# Minibinder swaps against a Bacteroides DUF3168 domain-containing protein

Target, DUF3168 domain-containing protein from Bacteroides (possibly a single domain): MTGISVLKSIHSLLSNNTELTAIVNNKMFPLIALSDTAFPFIVYRKGSVNIEYCKDGLIADNFNVEIIVASKTYNESVEIAEIVRNTIELKKIDNIKSIRLSSATEDFNEDTYIQYLTFDTKISL

Starting binder: NSLDERFSPSARERLRALRAEFEAQVERRIEEKVRRKGEEGRERIEREVRRQAANAWIVGLSIFRREVRQEQ

In silico complex, binder last:
């Protein structure tokens, strides 16, 4: 698994969390997909990629994984964001070395509350 | 709100291009669904697709705004 396919692993982890799916169902979409986007829903995307070498010679990919929550109430947006964080942060899955929340910002558009979560993700190659 | 007025001229041009591509995707989705489900359902399909697209664009605009801020 490389940074190209990492979103498949993240989607699988989120969609297998029953607490999360009880709220958003399976409305977890890659990048602005034209899908059944009834609120609440989640959009996920891969951000910037950096390749690094460690002193031990290990080659790793660093990615920003962005998880964006859209909901019609503020409290629901926060509840979903907390579940997302608890679902993926510090999980050991496949060849993912670390997943850590690096940014959490809020937005409000068209009577819609948005939680914008960015995770620093490192994958061993 | 007045998000377009807060962007630089080049950012506004990028947003217009992004919106145009998004609208083209919406039209393609409508035609694909009409092709599968029949012309008699077109009006309902258009309403459904456009409502879902409006919801998706809300997120798309937030992504765009964040990207522009990070470039500064």
């Amino acid at each position: 698994m490389t940074g190209i396919s990492v979103l498949k692993s993240i989607h699988s982890l989120l969609s297998n969390n029953t607490e999360l799916t009880a709220i958003v169902n399976n409305k977890m979409f890659p990048l602005i997909a034209l899908s059944d986007t009834a609120f609440p829903f989640i959009v996920y995307r891969k951000g910037s990629v950096n390749i690094e070498y460690c002193k031990d010679g290990l080659i790793a990919d660093n990615f920003n994984v962005e998880i964006i929550v859209a909901s019609k109430t503020y409290n629901e947006s926060v509840e979903i964001a907390e579940i997302v964080r608890n679902t993926i942060e510090l999980k050991k899955i496949d060849n993912i070395k670390s997943i850590r929340l690096s940014s959490a910002t809020e937005d409000f558009n068209e009577d819609t509350y948005i939680q914008y979560l960015t995770f620093d993700t490192k994958i061993s190659l | 709100n007045s998000l377009d007025e807060r962007f630089s001229p080049s950012a506004r041009e990028r947003l217009r291009a992004l919106r145009a591509e998004f609208e083209a995707q919406v039209e393609r989705r409508i035609e694909e669904k009409v092709r599968r489900k029949g012309e008699e359902g077109r009006e309902r399909i258009e309403r459904e697709v456009r409502r879902q697209a409006a919801n998706a664009w809300i997120v798309g605009l937030s992504i765009f705004r964040r990207e522009v801020r990070q470039e500064q």

All structures and binding effects here are model predictions, and experiments might show something different.

## 1. V59A

Note re V59A: predicted affinity fell sharply. The binder's Val59, on helix 3, had rested against the target's Phe41, Val43 and Ile68, a hydrophobic patch on the strands. With alanine, no reliable complex emerged. Trimming the valine's methyl groups probably left that patch poorly covered.

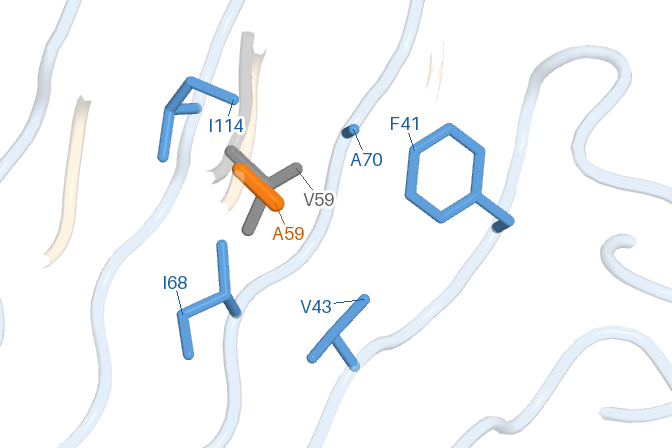
V59A near target Phe41, Val43 and Ile68, with the old side chain in gray, the new one in orange and target residues in blue. Throughout, dashed lines are the polar contacts of just the one model drawn; the text goes by what most predictions agree on, which may be fewer bonds.

## 2. I58H/S62L

Flagging I58H/S62L: probably far looser than the best design so far, in the model. On helix 3, Ile58 had leaned on target Glu110 and Thr112, while Ser62 hydrogen-bonded to target Asp107 and Asn109. Leucine's side chain cannot make such bonds, and histidine is more polar than isoleucine. The mutant had no dependable placement, and either swap could have been responsible.

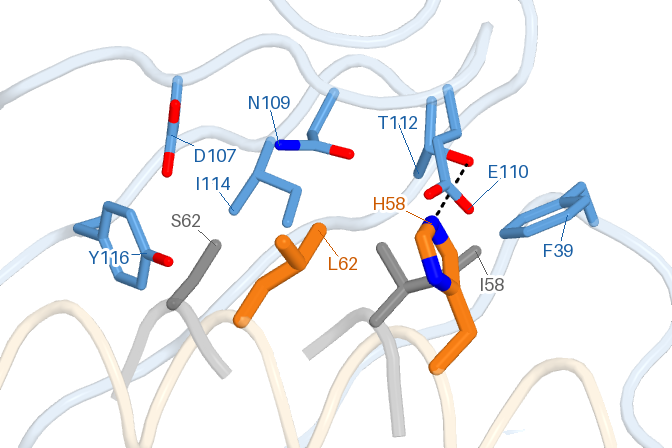
I58H/S62L near target Asp107, Asn109, Glu110 and Thr112.

## 3. Q25W/S62F

With Q25W/S62F, the complex was predicted to form much less readily. Gln25, on helix 2, had only grazed target Ile32 and Leu34, and Ser62 again gave up its hydrogen-bonding hydroxyl. The binding arrangement became uncertain. Either aromatic ring might have crowded the interface.

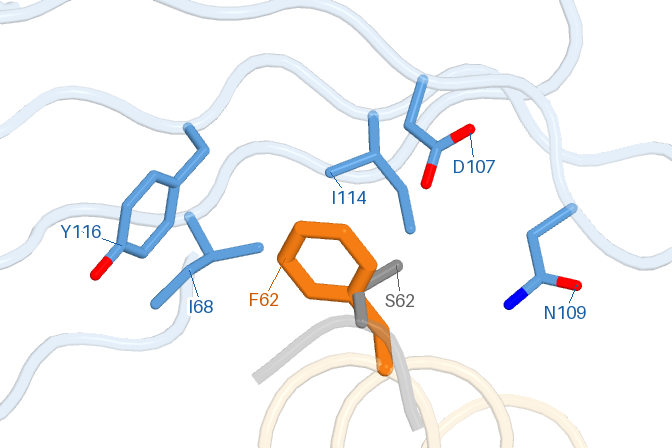
S62F near target Asp107, Asn109 and Tyr116.

## 4. V26I/A53I

Note re V26I/A53I: predicted affinity weakened. Val26 on helix 2 had sat against the target's loop residue Leu34, which Ala53 on helix 3 brushed. Both swaps added bulk beside the same leucine, perhaps more than would fit, but the mutant's position was too uncertain to confirm this.

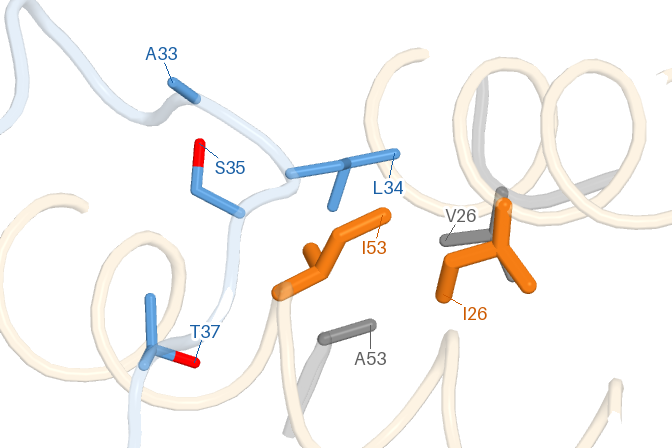
V26I/A53I laid onto the earlier design's pose, near target Ala33, Leu34 and Ser35.

## 5. L3M/V59A

Flagging L3M/V59A: computed to be probably much looser than the best design so far. Leu3, on helix 1, had been in marginal contact with target Asn109, and no trustworthy complex was obtained. V59A alone had already caused a large loss, so the methionine apparently did not compensate for it.

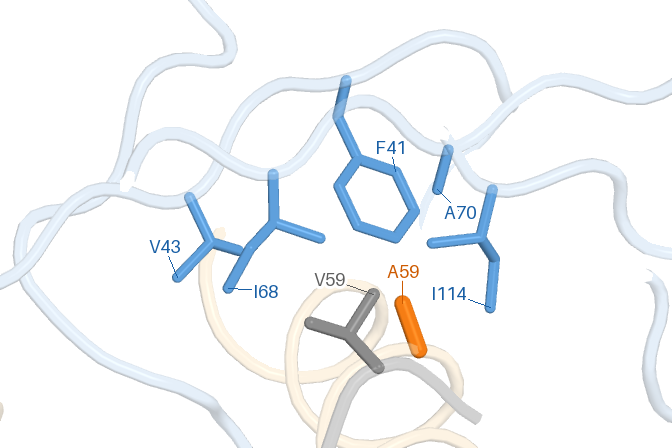
V59A near target Phe41, Val43 and Ile68.

## 6. A56H/S62Y

After A56H/S62Y, the modelled complex formed far less readily. Ala56, on helix 3, had lightly touched target Ile32, Thr37 and Phe41. The mutant could not be placed reliably. Leucine, phenylalanine and tyrosine at binder position 62 had now all accompanied large losses, suggesting little room beside target Asp107 and Asn109, although each came with a second swap.

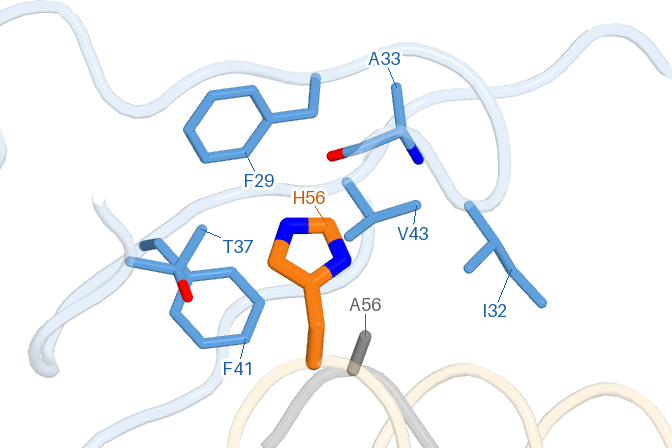
A56H near target Ile32, Thr37 and Phe41.

## 7. A56L

Note re A56L: predicted affinity stayed about the same. Leucine skimmed target Leu31, Ala33, Leu34, Thr37 and Val43 without settling firmly on any. Binder Ile58 gained a backbone hydrogen bond to target Asn109, and binder Ile63 reached Leu31 but left Ile32 and Arg45, while Val59 lost Val43. The gains and losses may have cancelled, and the swap was not kept.

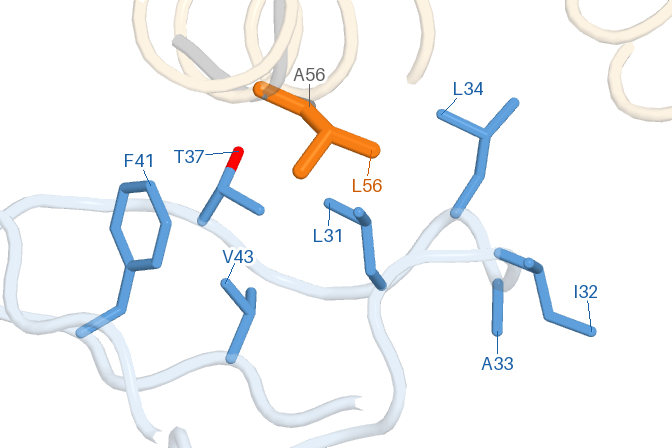
A56L near target Leu31, Ala33, Leu34, Thr37 and Val43.

## 8. V59L/I63F

Flagging V59L/I63F: expected to be far looser than the best design so far. Ile63 had lain against target Ile32, Arg45, Ile68 and Tyr116, one helical turn from Val59. Both replacements were hydrophobic but larger, and no convincing complex resulted. Together with V59A, this suggested that the strand surface needed a particular shape, though the two swaps were not separated.

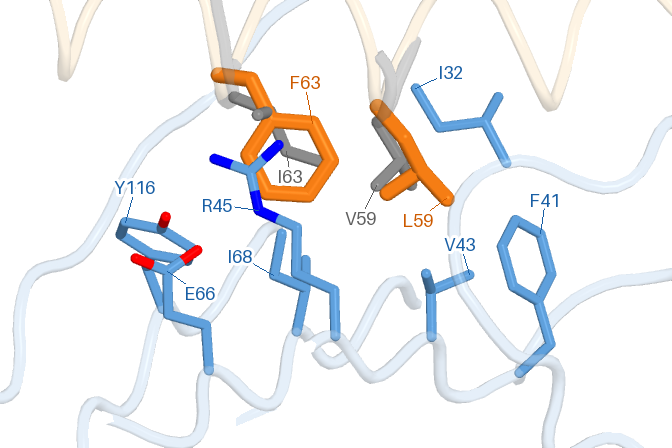
V59L/I63F near target Phe41, Val43, Arg45, Ile68 and Tyr116.

## 9. F22L/A53E

With F22L/A53E, complex formation was predicted to be much less favorable. Phe22, on helix 2, had packed against target Leu34, with Ala53 at its edge. The model found no secure placement for the mutant. Losing the ring, putting a charge beside a hydrophobic residue, or both could have been the cause.

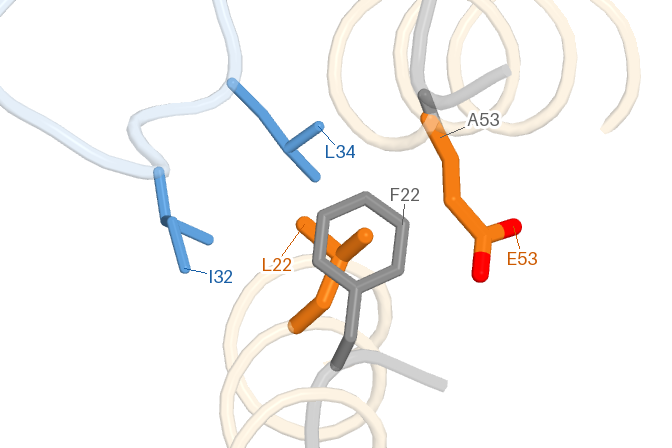
F22L/A53E near target Ile32 and Leu34.

## 10. A56V

Note re A56V: predicted affinity improved. Where alanine had made only glancing contact, valine nestled against target Ala33, Ser35, Thr37 and Phe41. The binder shifted: Phe22 moved from target Leu34 to Ser35, and Gln25 hydrogen-bonded to the side chain and backbone of Ser35. Val26 lost Leu34, and Gln52 lost its backbone hydrogen bond to Thr37.

Valine's compact, branched shape seemed to fit between loop and strand better than either alanine or the longer leucine. This mutant became the best design so far.

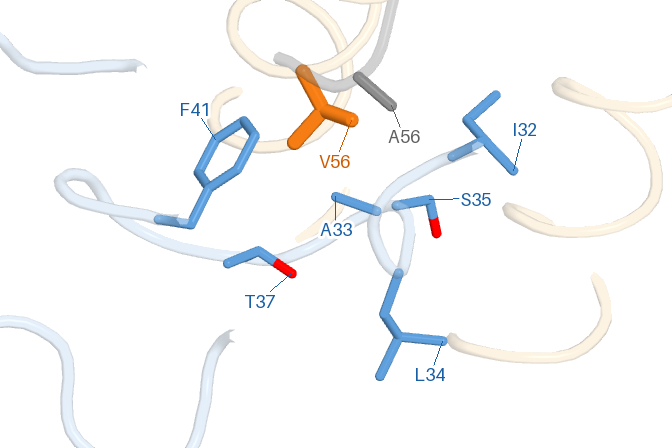
A56V near target Ala33, Ser35, Thr37 and Phe41.

## 11. I58R/R66V

Flagging I58R/R66V: modelled as much looser than the best design so far. Ile58 had rested on target Asn109 and Glu110. Binder Arg66, on helix 3, had formed a salt bridge with target Glu66, hydrogen-bonded to Thr105 and lain against Tyr116, despite the nearby positive charge of Arg45. Valine could supply neither that reach nor that charge. This was a plausible cause, but I58R was also present and the mutant's placement was unreliable.

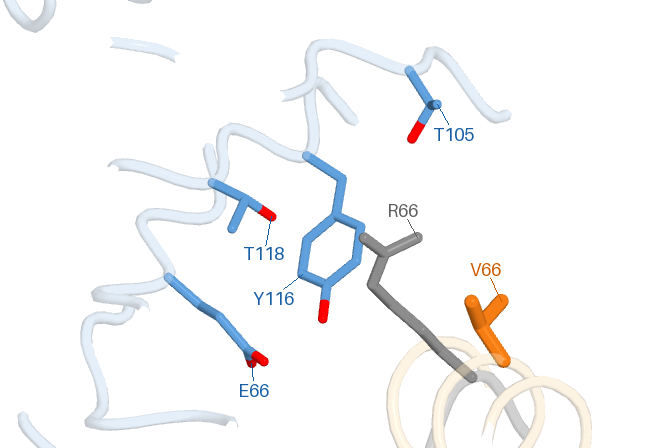
R66V near target Glu66, Thr105 and Tyr116.

## 12. Q52L/E67A

With Q52L/E67A, the complex was predicted to form more readily. Both positions were on helix 3. Gln52 had contacted target Asp36, whereas leucine covered Asp36, Thr37 and Ala38. Ala67 made no lasting contact, so the salt bridge from Glu67 to target Arg45 was lost.

Binder Asn55 gained a hydrogen bond to the backbone of target Thr37, and Val56 reached Leu34. Gln25 traded its Ser35 bonds for one to the Leu34 backbone, and Ala53 lost a backbone bond to Ser35. Broader loop packing may have helped, but neither swap was tested alone. Both were carried forward.

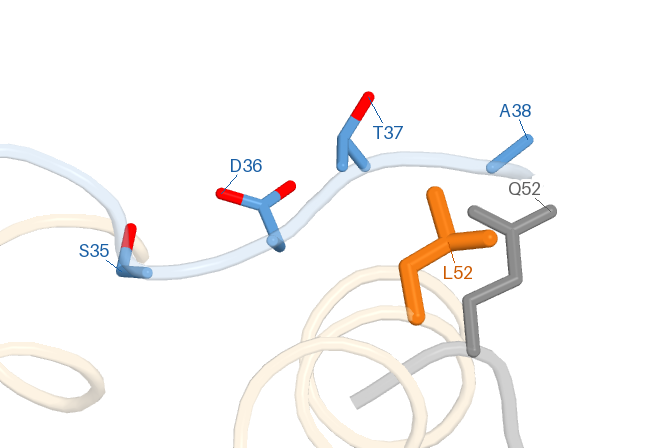
Q52L near target Asp36, Thr37 and Ala38.

## 13. G60Q/L61K

Note re G60Q/L61K: predicted affinity rose. Neither helix 3 position had made persistent contact before. Gln60 now lay against target Ile32 and hydrogen-bonded to the backbone of Ala33, while Lys61 stayed clear of the target. Binder Gln25 and Ala53 regained their hydrogen bonds to Ser35. Gln25 released Leu34, and Leu52 and Asn55 lost their respective packing and hydrogen bond at Thr37.

Glutamine plausibly anchored the loop, and replacing glycine may have steadied the helix, but a contribution from lysine could not be excluded. Both swaps joined the best design so far.

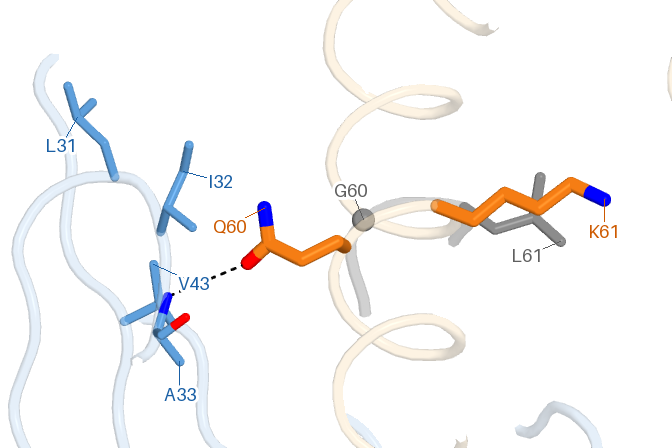
G60Q/L61K near target Leu31, Ile32 and Ala33.

## 14. R28A/V56M

Flagging R28A/V56M: predicted to be looser than the best design so far. Position 28, on helix 2, had no stable contact as either residue. Met56 kept target Phe41 and reached Val43, but gave up valine's contacts with Ser35 and Thr37. Binder Phe22 and Gln25 lost their hold on Ser35, while Phe22 and Val26 returned to Leu34 and Leu52 to Thr37. The methionine was the likelier cause, though it was not isolated here.

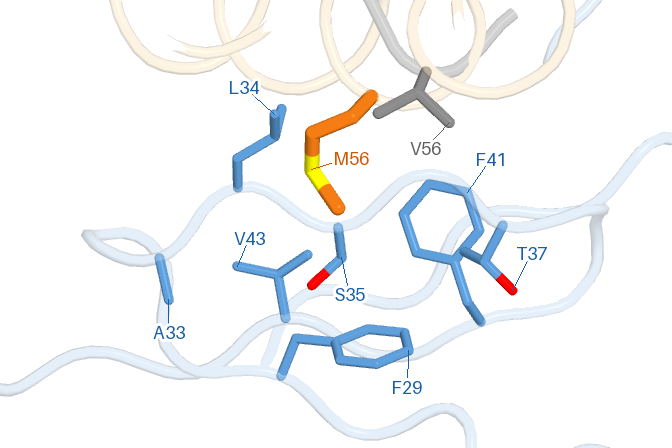
V56M near target Ser35, Thr37, Phe41 and Val43.

## 15. R12Q/V56M

After R12Q/V56M, the modelled complex formed less readily. Position 12, on helix 2, did not engage the target before or after. Met56 again favored target Phe41 and Val43, and the contacts of binder Phe22 and Gln25 with Ser35 disappeared. The recurrence with a different partner swap pointed toward the methionine.

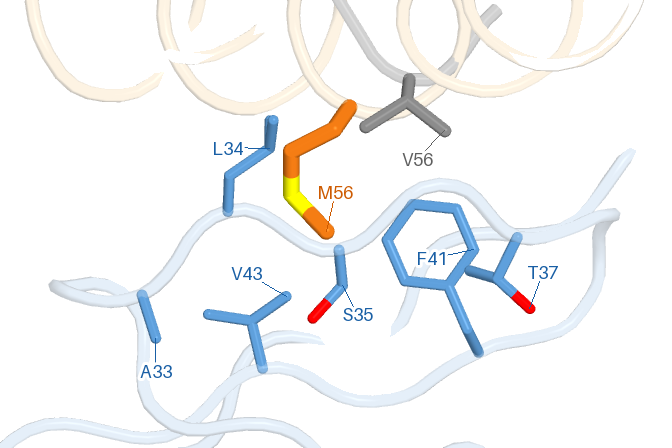
V56M beside target Ser35, Thr37, Phe41 and Val43.

## 16. V56M

Note re V56M: on its own, it weakened predicted affinity. The longer side chain reached target Val43 on the strand at the expense of Ser35 and Thr37 in the loop. Binder Gln25 lost its Ser35 hydrogen bonds and Phe22 slid to Leu34. Renewed contacts from Leu52 and Asn55 to Thr37 apparently did not compensate. As with leucine, extra length seemed a poor substitute for valine's close fit.

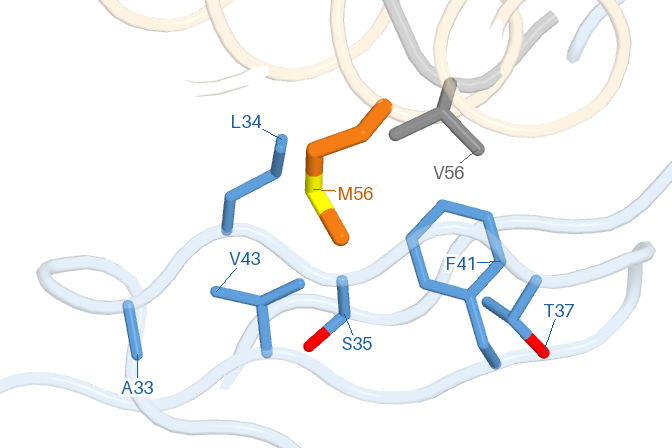
V56M with target Leu34, Ser35, Thr37, Phe41 and Val43.

## 17. E46R/V56M

Flagging E46R/V56M: expected to be looser than the best design so far. The charge reversal at position 46, on helix 3, created no lasting target contact. Met56 rested on target Phe41 and Val43, and the surrounding contacts rearranged as they had with V56M alone, which was probably enough to explain the loss.

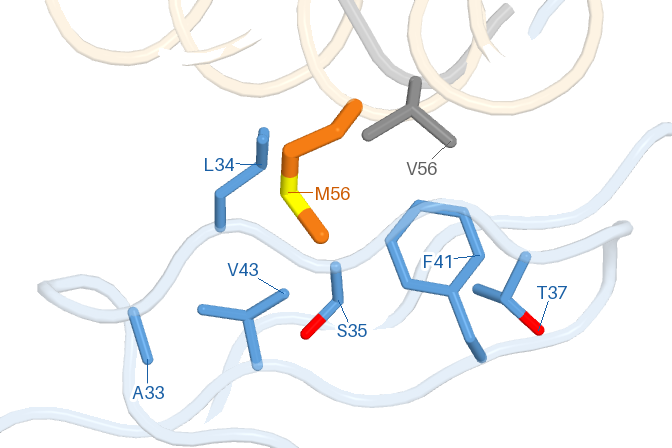
V56M among target Ala33, Ser35, Thr37, Phe41 and Val43.

## 18. G38T

With G38T, the complex was predicted to form far less readily. Binder Gly38 sat in the loop between helices 2 and 3 without engaging the target, and the mutant gave no credible complex. Contacts did not explain this. The turn may have needed a backbone conformation that glycine adopts easily and threonine does not.

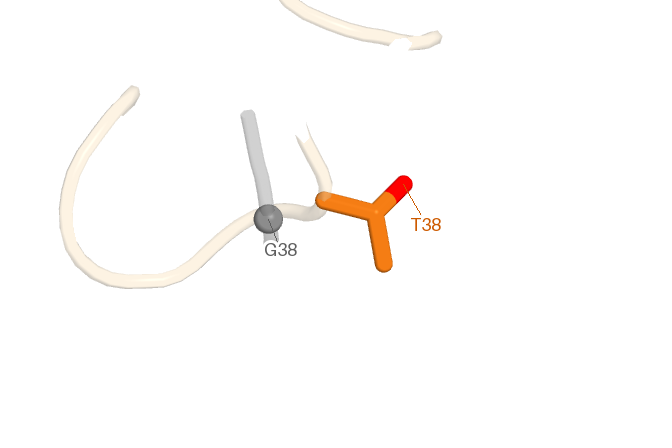
G38T, with no target residue close enough to be drawn.

## 19. E13P/V56M

Note re E13P/V56M: predicted affinity declined. Neither glutamate nor proline at position 13, on helix 2, held any contact with the target. Met56 once more left target Ser35 and Thr37 for Val43, and binder Gln25 lost its bonds to Ser35. Proline can disrupt a helix, but the result resembled V56M alone and showed no separate effect.

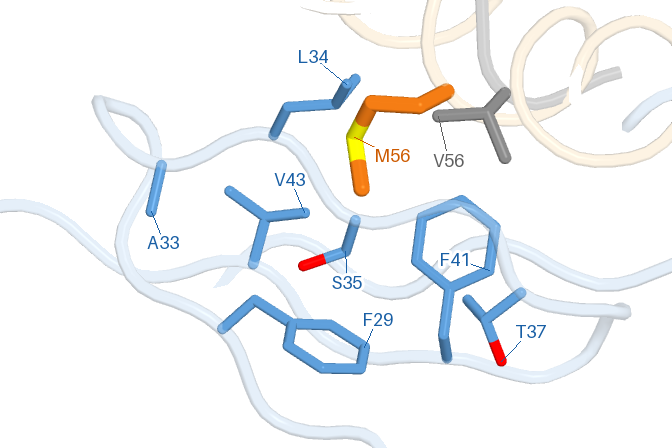
V56M near target Phe29, Ser35, Thr37, Phe41 and Val43.

## The final design and what the target wants

The best design overall was mutant 13, carrying Q52L/A56V/G60Q/L61K/E67A. It was predicted to bind far better than the starting design, with a confidently modelled interface.

Final binder: NSLDERFSPSARERLRALRAEFEAQVERRIEEKVRRKGEEGRERIEREVRRLAANVWIVQKSIFRRAVRQEQ

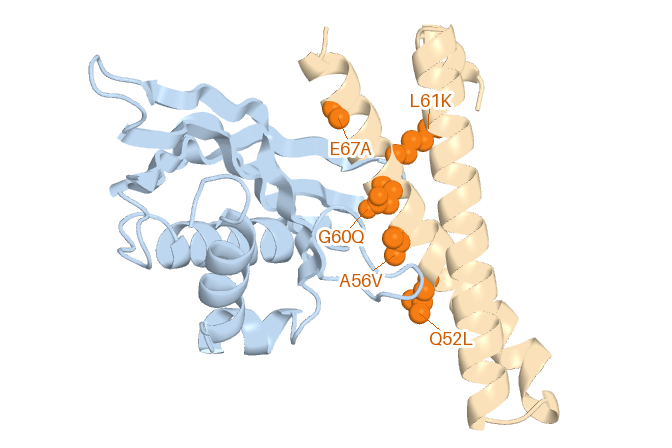
The whole final complex, with the target in pale blue, the binder in pale orange and the side chains that differ from the start as orange spheres.

The predictions favored helix 3 lying across the target's strands with closely sized hydrophobic side chains. In the final design, binder Val59 covered target Phe39, Phe41, Ala70 and Ile114, Ile63 met Val43, Arg45 and Ile68, and Ile58 leaned on Asn109, Glu110 and Thr112. The clearest evidence came from single swaps: valine outperformed alanine at position 59, and both alanine and methionine at 56.

At the target loop from Ile32 to Ala38, the favored design combined packing with hydrogen bonds. Binder Phe22, Leu52 and Val56 supplied packing, Gln60 bonded to the Ala33 backbone, and Gln25 and the Ala53 backbone bonded to Ser35. Binder Arg29 and Lys33 formed salt bridges with target Asp36.

The polar part of the strands was matched by a small hydrogen-bonding residue and long positive ones. Binder Ser62 bonded to target Asp107 and Tyr116, while Arg65 paired with Asp107 and Arg66 with target Glu66. The salt bridge from binder Glu67 was dispensable, at least alongside Q52L.

The predictions argued against shrinking Val59, lengthening Val56 to methionine, and putting threonine in place of the binder's loop residue Gly38. Less certainly, because these swaps came in pairs, they also disfavored bulky residues at binder positions 53 and 62, enlarging Val59 and Ile63, and replacing Ile58 or Arg66.